# A nanobody against a nuclease surface: proline, lysine and exposed backbone

The target here is a nuclease, or possibly one domain of it, and the binder is a nanobody, a single antibody domain that reaches its target mainly through three loops, CDR1, CDR2 and CDR3.

The chemical problem is a mixed surface. Along one strand the target shows F98, P99, V100 and I101, with P97 just before them: a greasy strip whose backbone also offers hydrogen-bonding groups. Beside it lie the lysines K94 and K95, long, flexible and positively charged. Further out are L55 and M56, the acidic E57, and another lysine, K161. A binder has to cover the greasy parts, satisfy the polar ones, and avoid burying a charge without a partner.

Everything that follows, the shapes of the complexes as well as the verdicts on binding, is computed from predicted structures; none of it is measured at the bench.

Target sequence: MVKVAGIDLAGKEKNPTGICILGDKIELFTLYKNDDIIECISDASPQLVAIDAPLMEGEIRVRDVDMELKKYGAMPPTMKSMRELCLRGIDIVKKIPFPVIEVFPTASAKIMGFYEKDYKKMANLLGIKPKNEHEMDAYIAALTGRLYLKGKAIEIGKKEKVVIPLKSARIY

Starting nanobody sequence: EVQLVESGGGLVQAGGSLRLSCAASGSISNINAMGWYRQAPGKQRVVVASIISDGITIYSNSVKGRFTISRDNAKNTVYLQMNSLKPEDTAVYYCWLWKFPSDNYWGQGTQVTVSS

Folding the sequences together gives this model.
Amino acid sequence: MVKVAGIDLAGKEKNPTGICILGDKIELFTLYKNDDIIECISDASPQLVAIDAPLMEGEIRVRDVDMELKKYGAMPPTMKSMRELCLRGIDIVKKIPFPVIEVFPTASAKIMGFYEKDYKKMANLLGIKPKNEHEMDAYIAALTGRLYLKGKAIEIGKKEKVVIPLKSARIY
Amino acid sequence: EVQLVESGGGLVQAGGSLRLSCAASGSISNINAMGWYRQAPGKQRVVVASIISDGITIYSNSVKGRFTISRDNAKNTVYLQMNSLKPEDTAVYYCWLWKFPSDNYWGQGTQVTVSS
């Protein structure tokens, strides 16, 4: 079974980050420190890491791909929050020695047809038991990565790319 | 766009050595990581070794101490020196490259076969 990791990254270490290791079984974690997140991913040795954090080179800005994703949900509530998340994301992924893609779990859930505002409804529908919404979003990130490896997701954007499922991956 | 050219696979007896090479060309700025994955018959593709842009290396436990990854930045080439080869190292070996932020490239793979 192909192993994929999903990360729902918080902007600060004091806030919970969701991790999903998706392989023959589904493993969900809530972690805080960068070193713990990196160790968790490294120990799993996934074929692909799917992260929910904006990745860009150069100046932190609203990207062309962010405008394409606007129709699927909220961006970070402030530019300061976006900057914090982006800088943390860059620091983490540059220490990850596996292939990395950026994903947007809200868009993925909407495209696949199971999005609910209450994560517990999504969890029941998908047959999983996340401890919180961050683990739920990490699972959706990992699902998007799995679809990408199967040719059932596409990259959108030009300079910076985000992976979203194809409509053919709709399950509801 | 990045092109990856792999070489160095083949048939070798257990205890022997091989050196794999993978040269990257094209739009090669911002390469964050390069490395090697392998897929044995009937098994998943798994990491063998990776090297991050700052020079830090990662090895799977099954190859640590036997394999060495290295990178020639001037040639944009990554190498895998495989020593003390075992039959369980038999696999297709894939070169991989990650160009930050969004672009991942894979080679076509090179067969390594280790006979007992």

Residue numbers run sequentially along each chain, so the nanobody's do not follow an antibody numbering scheme.

In the starting model, CDR1 supplies N30, hydrogen-bonded to the target's E57, and N32, which lies against K94. CDR2 supplies S50, I52 and I58, all close to P97. CDR3 does the broadest work: W96 covers P97, F98 and P99, W98 sits on V93 and V100, F100 fills the area around L55, M56, E57, I90, V93 and K94, and D103 forms a salt bridge with K161. This is the first baseline. Each variant is compared with the baseline of its moment, and replaces it only if it is predicted to be better.

## I58F/S102T

The first variant changes CDR2 and CDR3 together, and it is expected to be a stronger binder than the starting design. It becomes the new baseline.

At position 58, isoleucine touches P97 alone, while phenylalanine covers both P97 and F98. At position 102, serine's hydrogen bond to the backbone of K161 disappears, and threonine rests on I101 instead. F100 also loses its contact with L55. A plausible reading is that the larger aromatic ring suits the proline and phenylalanine of the target, but the two mutations arrive together, so neither can claim the gain.

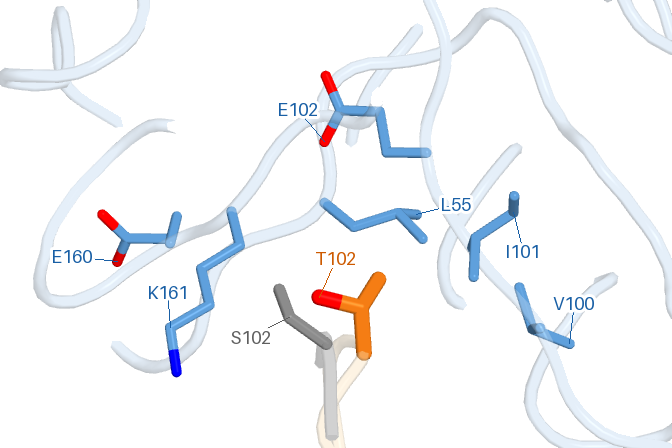
Close-up of S102T, with target residues L55, V100, I101, E102, E160 and K161; the old side chain is gray, the new one orange and the target blue. Here and below, any dashes link polar atoms that lie close in one sampled model; only those that persist from model to model count as bonds in the text.

## N30K/W96L

Next, a CDR1 asparagine becomes lysine and a CDR3 tryptophan becomes leucine. The predicted effect is strongly negative, and the baseline stays.

N30 hydrogen-bonds to the target's E57. Lysine carries the opposite charge to E57, so one might hope for a salt bridge, yet the model shows only a faint contact. W96 spans P97, F98 and P99, and leucine keeps only P99. The smaller, non-aromatic side chain probably leaves part of the greasy strip uncovered, though the pair does not tell us which mutation costs more.

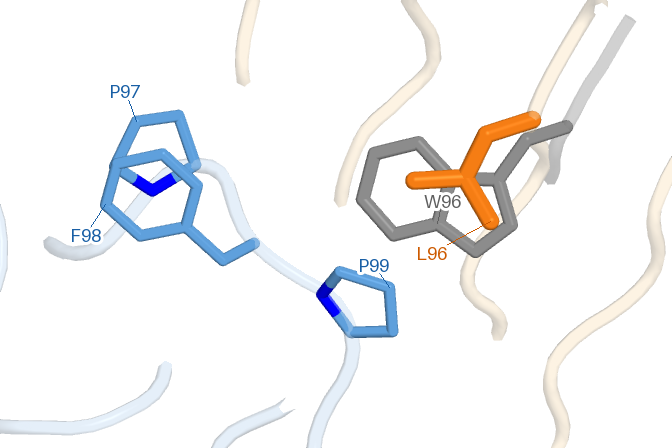
Close-up of W96L, with target residues P97, F98 and P99.

## S50A/P101V

This variant removes a hydroxyl in CDR2 and swaps a proline for valine in CDR3. The modelled interface deteriorates badly, and the mutations are not kept.

S50 makes a hydrogen bond to the backbone of P97. Alanine cannot do that with its side chain, and simply rests against the proline. Valine at 101, by contrast, touches more than proline did: M56 and E57 as well as L55. Meanwhile F100 loses M56. The lost hydrogen bond is a reasonable suspect, but with two mutations in play it remains a suspect.

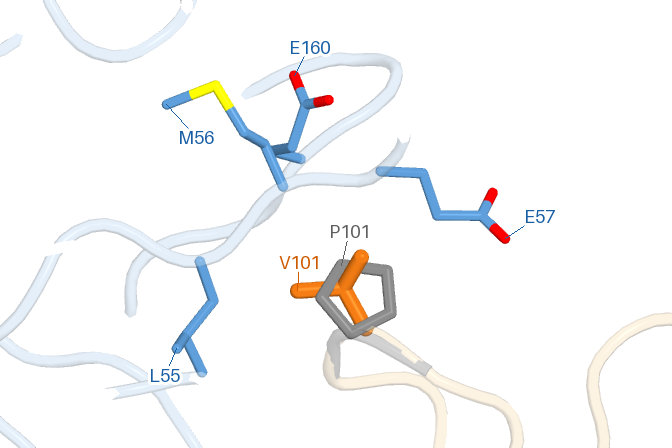
Close-up of P101V, with target residues L55, M56, E57 and E160.

## N30S

Here a single CDR1 mutation replaces asparagine with the smaller serine. It is predicted to be neutral, so the baseline is unchanged.

The contacts agree with that verdict. N30 hydrogen-bonds to the target's E57, and S30 does the same. Both side chains are short, polar and uncharged, which seems to be enough for this neighbor.

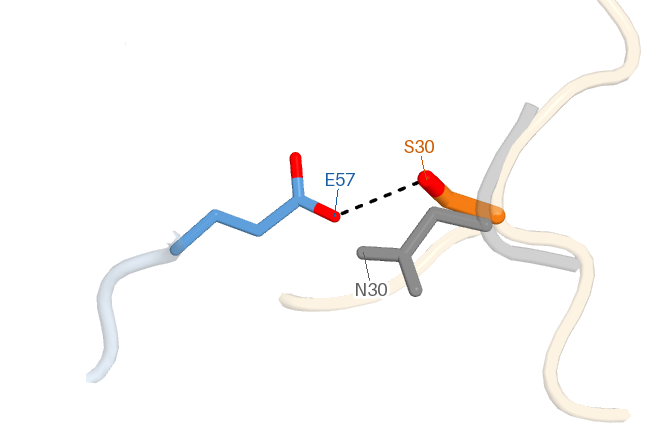
Close-up of N30S, with target residue E57.

## I52D/D103E

Now an isoleucine in CDR2 becomes aspartate, and an aspartate in CDR3 becomes glutamate. Predicted binding is far weaker, and the baseline holds.

Before the change, I52 lies against K95 and P97, and D103 pairs with K161. Afterward, the model does not place either new side chain reliably, so there are no new contacts to interpret. An acid near K95 sounds attractive on charge alone, but D52 also gives up the greasy surface that faced P97. That may contribute to the loss; the longer acid at 103 may too.

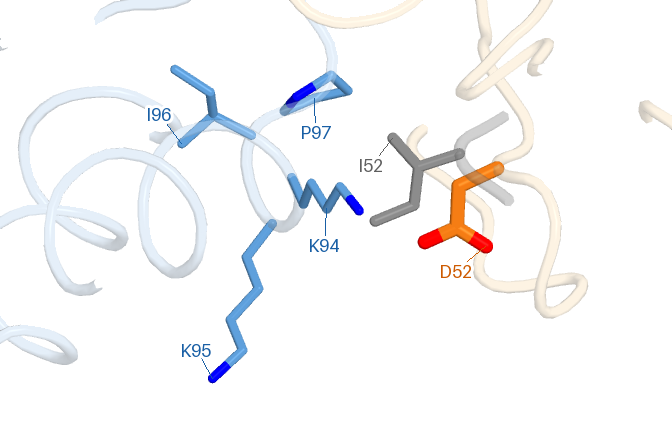
Close-up of I52D, with target residues K94, K95, I96 and P97.

## N32E

One CDR1 mutation puts an acid where asparagine lies against the target's K94. It is predicted to be strongly deleterious, and it is set aside.

This is a result to pause over. E32 still touches K94 and now forms a salt bridge with it, and Y37 of the nanobody even gains a contact with Q47. On paper the interface looks richer. The listed contacts do not explain the loss, and the lesson is that a visible salt bridge does not guarantee a better predicted binder.

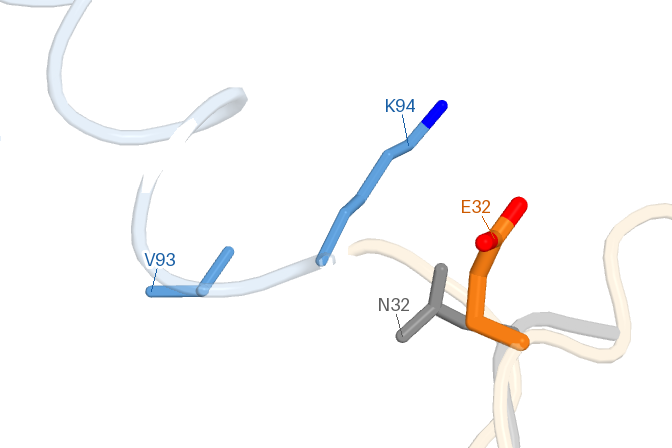
Close-up of N32E, with target residues V93 and K94.

## F58D

This variant replaces the CDR2 phenylalanine of the baseline with aspartate. It is expected to be a much weaker binder, so F58 remains.

F58 covers P97 and F98. D58 keeps F98, loses P97 and picks up a hydrogen bond to the target's S45. F100, over in CDR3, also loses M56. The likely cost is the exchange of a large aromatic surface for a small charged group beside greasy residues, which one new hydrogen bond does not repay.

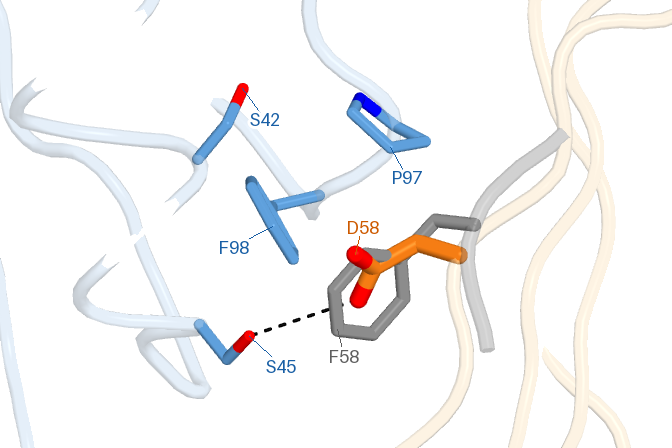
Close-up of F58D, with target residues S42, S45, P97 and F98.

## F58L/F100L

Two phenylalanines, one in CDR2 and one in CDR3, become leucine. The modelled interface suffers a large deterioration, and both phenylalanines stay in the baseline.

F58 covers P97 and F98, while F100 reaches M56, E57, I90 and K94. Neither leucine settles into a dependable position in the model. Leucine is still greasy, so the loss may reflect missing aromatic surface, but the double change cannot say at which site.

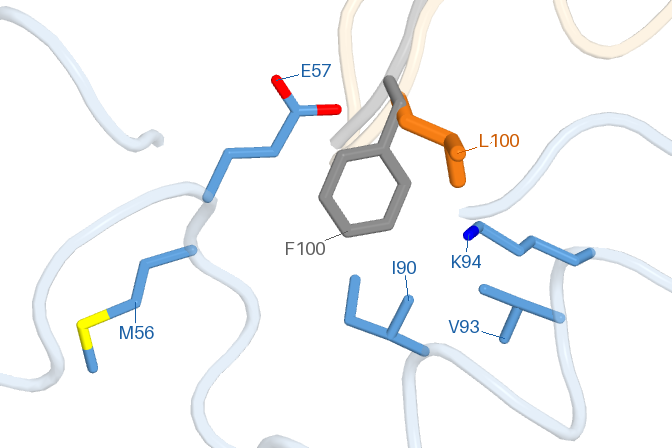
Close-up of F100L, with target residues M56, E57, I90, V93 and K94.

## T102I

In CDR3, threonine gives way to isoleucine, a greasier side chain. Predicted binding is much weaker, and T102 is retained.

T102 rests on the target's I101. I102 keeps that contact and adds K161, and Y37 gains Q47. Nothing in this list of contacts accounts for the size of the drop. What does change is polarity: isoleucine has no hydroxyl, and that may matter in ways the contacts do not show.

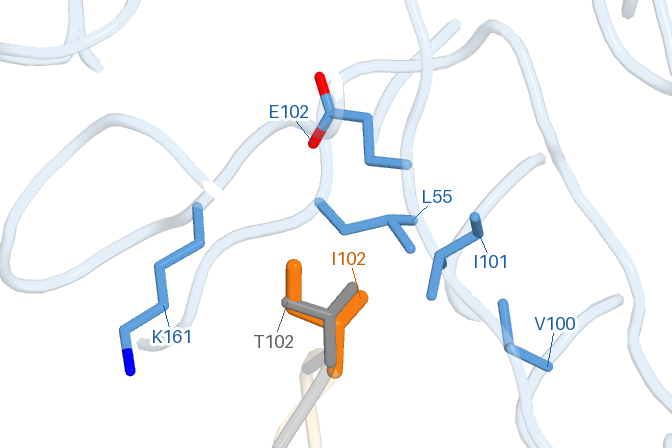
Close-up of T102I, with target residues L55, V100, I101, E102 and K161.

## F58Q

Back in CDR2, phenylalanine 58 is replaced by glutamine, which is polar but uncharged. The variant is predicted to be far worse than the baseline, which stands.

Q58 still touches both P97 and F98, and it gains a hydrogen bond to S45. Y37 gains one too, to the backbone of Q47. So the tally of contacts improves while the prediction falls. Set beside F58D, this suggests that negative charge is not the whole problem; the missing aromatic ring is a better candidate, since both variants lack it.

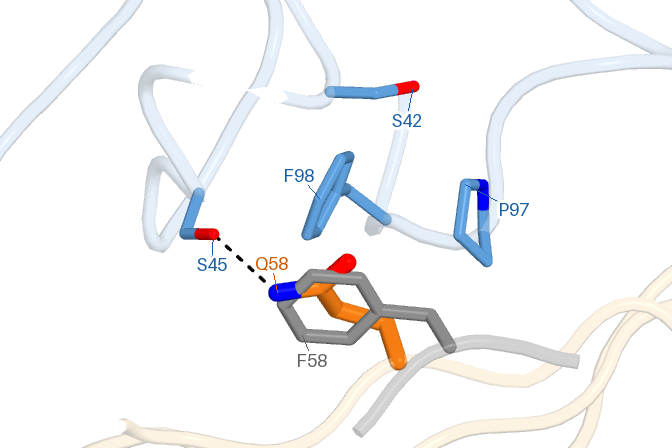
Close-up of F58Q, with target residues S42, S45, P97 and F98.

## F58D/F100W

This variant pairs the aspartate at 58 with a larger aromatic, tryptophan, at 100. The predicted effect is again strongly negative, and the baseline does not move.

W100 looks busy: it touches L55, E57, I90, V93 and K94 and makes a hydrogen bond to the backbone of M56. D58, however, keeps only P97. Since F58D alone is already predicted to be far worse, that mutation could account for this loss by itself. Whether tryptophan at 100 helps or harms stays open.

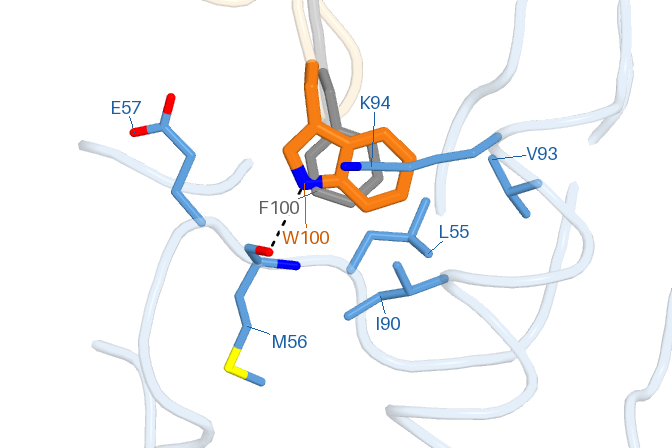
Close-up of F100W, with target residues L55, M56, E57, I90, V93 and K94.

## N32D/S50D

Two aspartates enter, one in CDR1 and one in CDR2. This variant is expected to be a much weaker binder, and neither mutation is carried forward.

In the baseline, N32 lies against K94 and S50 hydrogen-bonds to the backbone of P97. Neither aspartate has a trustworthy position in the model, so the new contacts cannot be read. One possible cost is placing negative charge at 50, beside a proline that cannot pair with it, but the shares of the two mutations remain unknown.

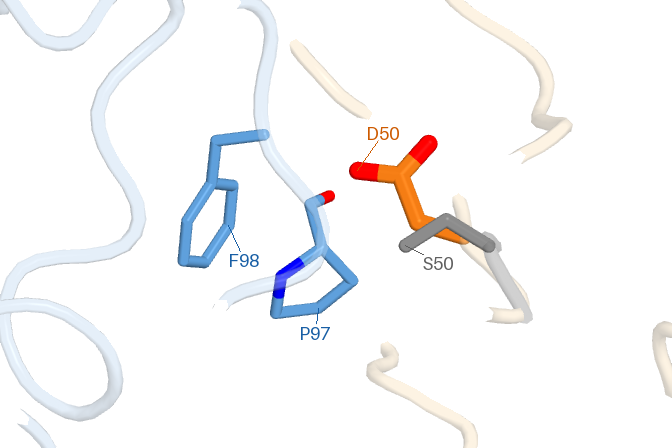
Close-up of S50D, with target residues P97 and F98.

## F100V/P101W

Neighboring CDR3 residues change in opposite directions: phenylalanine shrinks to valine, and proline grows to tryptophan. The outcome is a large predicted loss, and the baseline is kept.

V100 retains only a marginal contact with K94, where F100 also reaches M56, E57 and I90. W101 covers M56 and E57 and hydrogen-bonds to E57, while T102 lets go of I101. The bulk moved next door does not seem to stand in for the ring at 100, although the wide tryptophan may bring costs of its own.

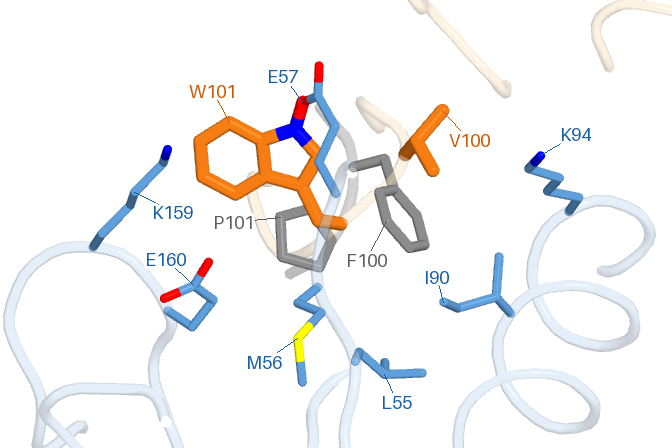
Close-up of P101W and F100V, with target residues L55, M56, E57, I90, K94, K159 and E160.

## I52L/I56S

Both mutations here lie in CDR2: isoleucine to leucine at 52, and isoleucine to serine at 56. The variant is predicted to be beneficial and becomes the new baseline.

L52 touches the same target residues as I52, namely K95 and P97. Position 56 has no lasting contact with the target before or after. The contacts therefore do not explain the improvement. Serine may suit a position that does not grip the target, where a greasy side chain earns little, but this is only an inference, and the pair is not separated.

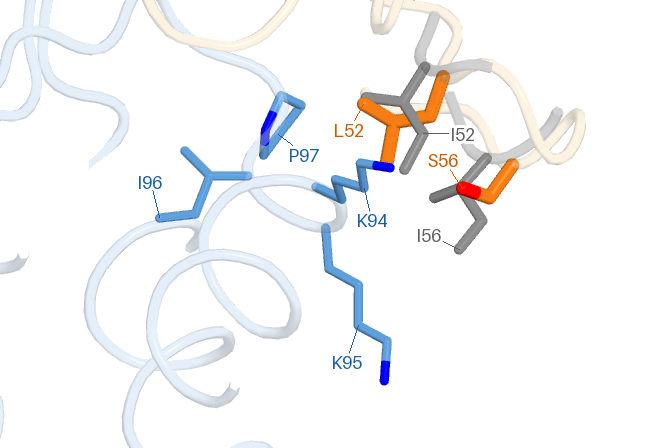
Close-up of I52L and I56S, with target residues K94, K95, I96 and P97.

## W98R

In CDR3, the tryptophan at 98 becomes arginine, exchanging a broad aromatic for a long, positively charged side chain. The modelled interface improves, and this variant becomes the baseline.

W98 rests on V93 and V100. R98 keeps V100 and makes hydrogen bonds to the backbone of V93, I96 and F98. N32 also gains one, to the backbone of K94. Arginine can form several hydrogen bonds at once, which probably suits this stretch of exposed backbone, even with lysines nearby.

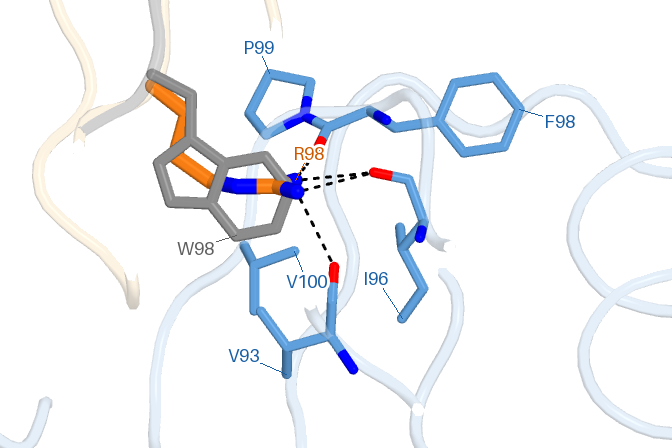
Close-up of W98R, with target residues V93, I96, F98, P99 and V100.

## The design that remains

The last baseline is also the best design overall. It carries I52L, I56S, I58F, W98R and S102T, and it is predicted to be a far stronger binder than the starting nanobody.

Final nanobody sequence: EVQLVESGGGLVQAGGSLRLSCAASGSISNINAMGWYRQAPGKQRVVVASILSDGSTFYSNSVKGRFTISRDNAKNTVYLQMNSLKPEDTAVYYCWLRKFPTDNYWGQGTQVTVSS

Its modelled interface is well defined. F58 now covers S42, P97 and F98, W96 still spans P97, F98 and P99, and R98 holds its backbone hydrogen bonds. The D103 salt bridge with K161 no longer appears among the contacts, so the predicted gain does not depend on it.

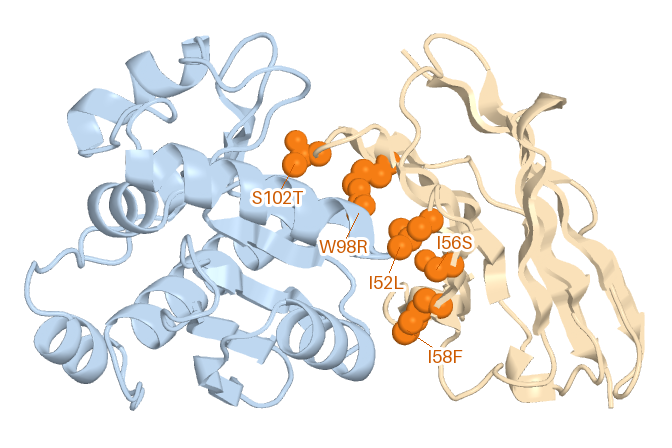
The whole final complex, with the target in pale blue, the nanobody in pale orange, and the side chains that differ from the start as orange spheres.

## What this target wants from a binder

The predictions favor a binder that treats the P97 to V100 strip as its center. Position 58 has the clearest lesson: keep phenylalanine. Aspartate and glutamine each fail alone, even with a new hydrogen bond to S45, and leucine fails in a pair. Position 96 probably wants its tryptophan across P97, F98 and P99, though its only replacement came with another mutation.

Position 98 favors arginine, which reaches the backbone of V93, I96 and F98. Position 50 appears to want a small side chain that can hydrogen-bond to the backbone of P97, so serine is the safe choice; alanine and aspartate both do badly there, each in a pair. Position 52 accepts a greasy side chain against K95 and P97, and aspartate is best avoided, again with the doubt that a pair leaves.

Near the acidic E57, position 30 takes either asparagine or serine; lysine looks risky. Position 32 is best left as asparagine, because glutamate fails alone despite its salt bridge with K94. At 100, phenylalanine is the choice to keep: leucine and valine appear only in losing pairs, and tryptophan is untested on its own. At 102, threonine is favored over isoleucine.

The broader warning is about counting contacts. Several variants gain a hydrogen bond or a salt bridge and are still predicted to bind far less well. On this surface, the predictions reward aromatic cover over the greasy strip and hydrogen bonds to its backbone, and they penalize acids at the positions tried, even where a lysine is close by.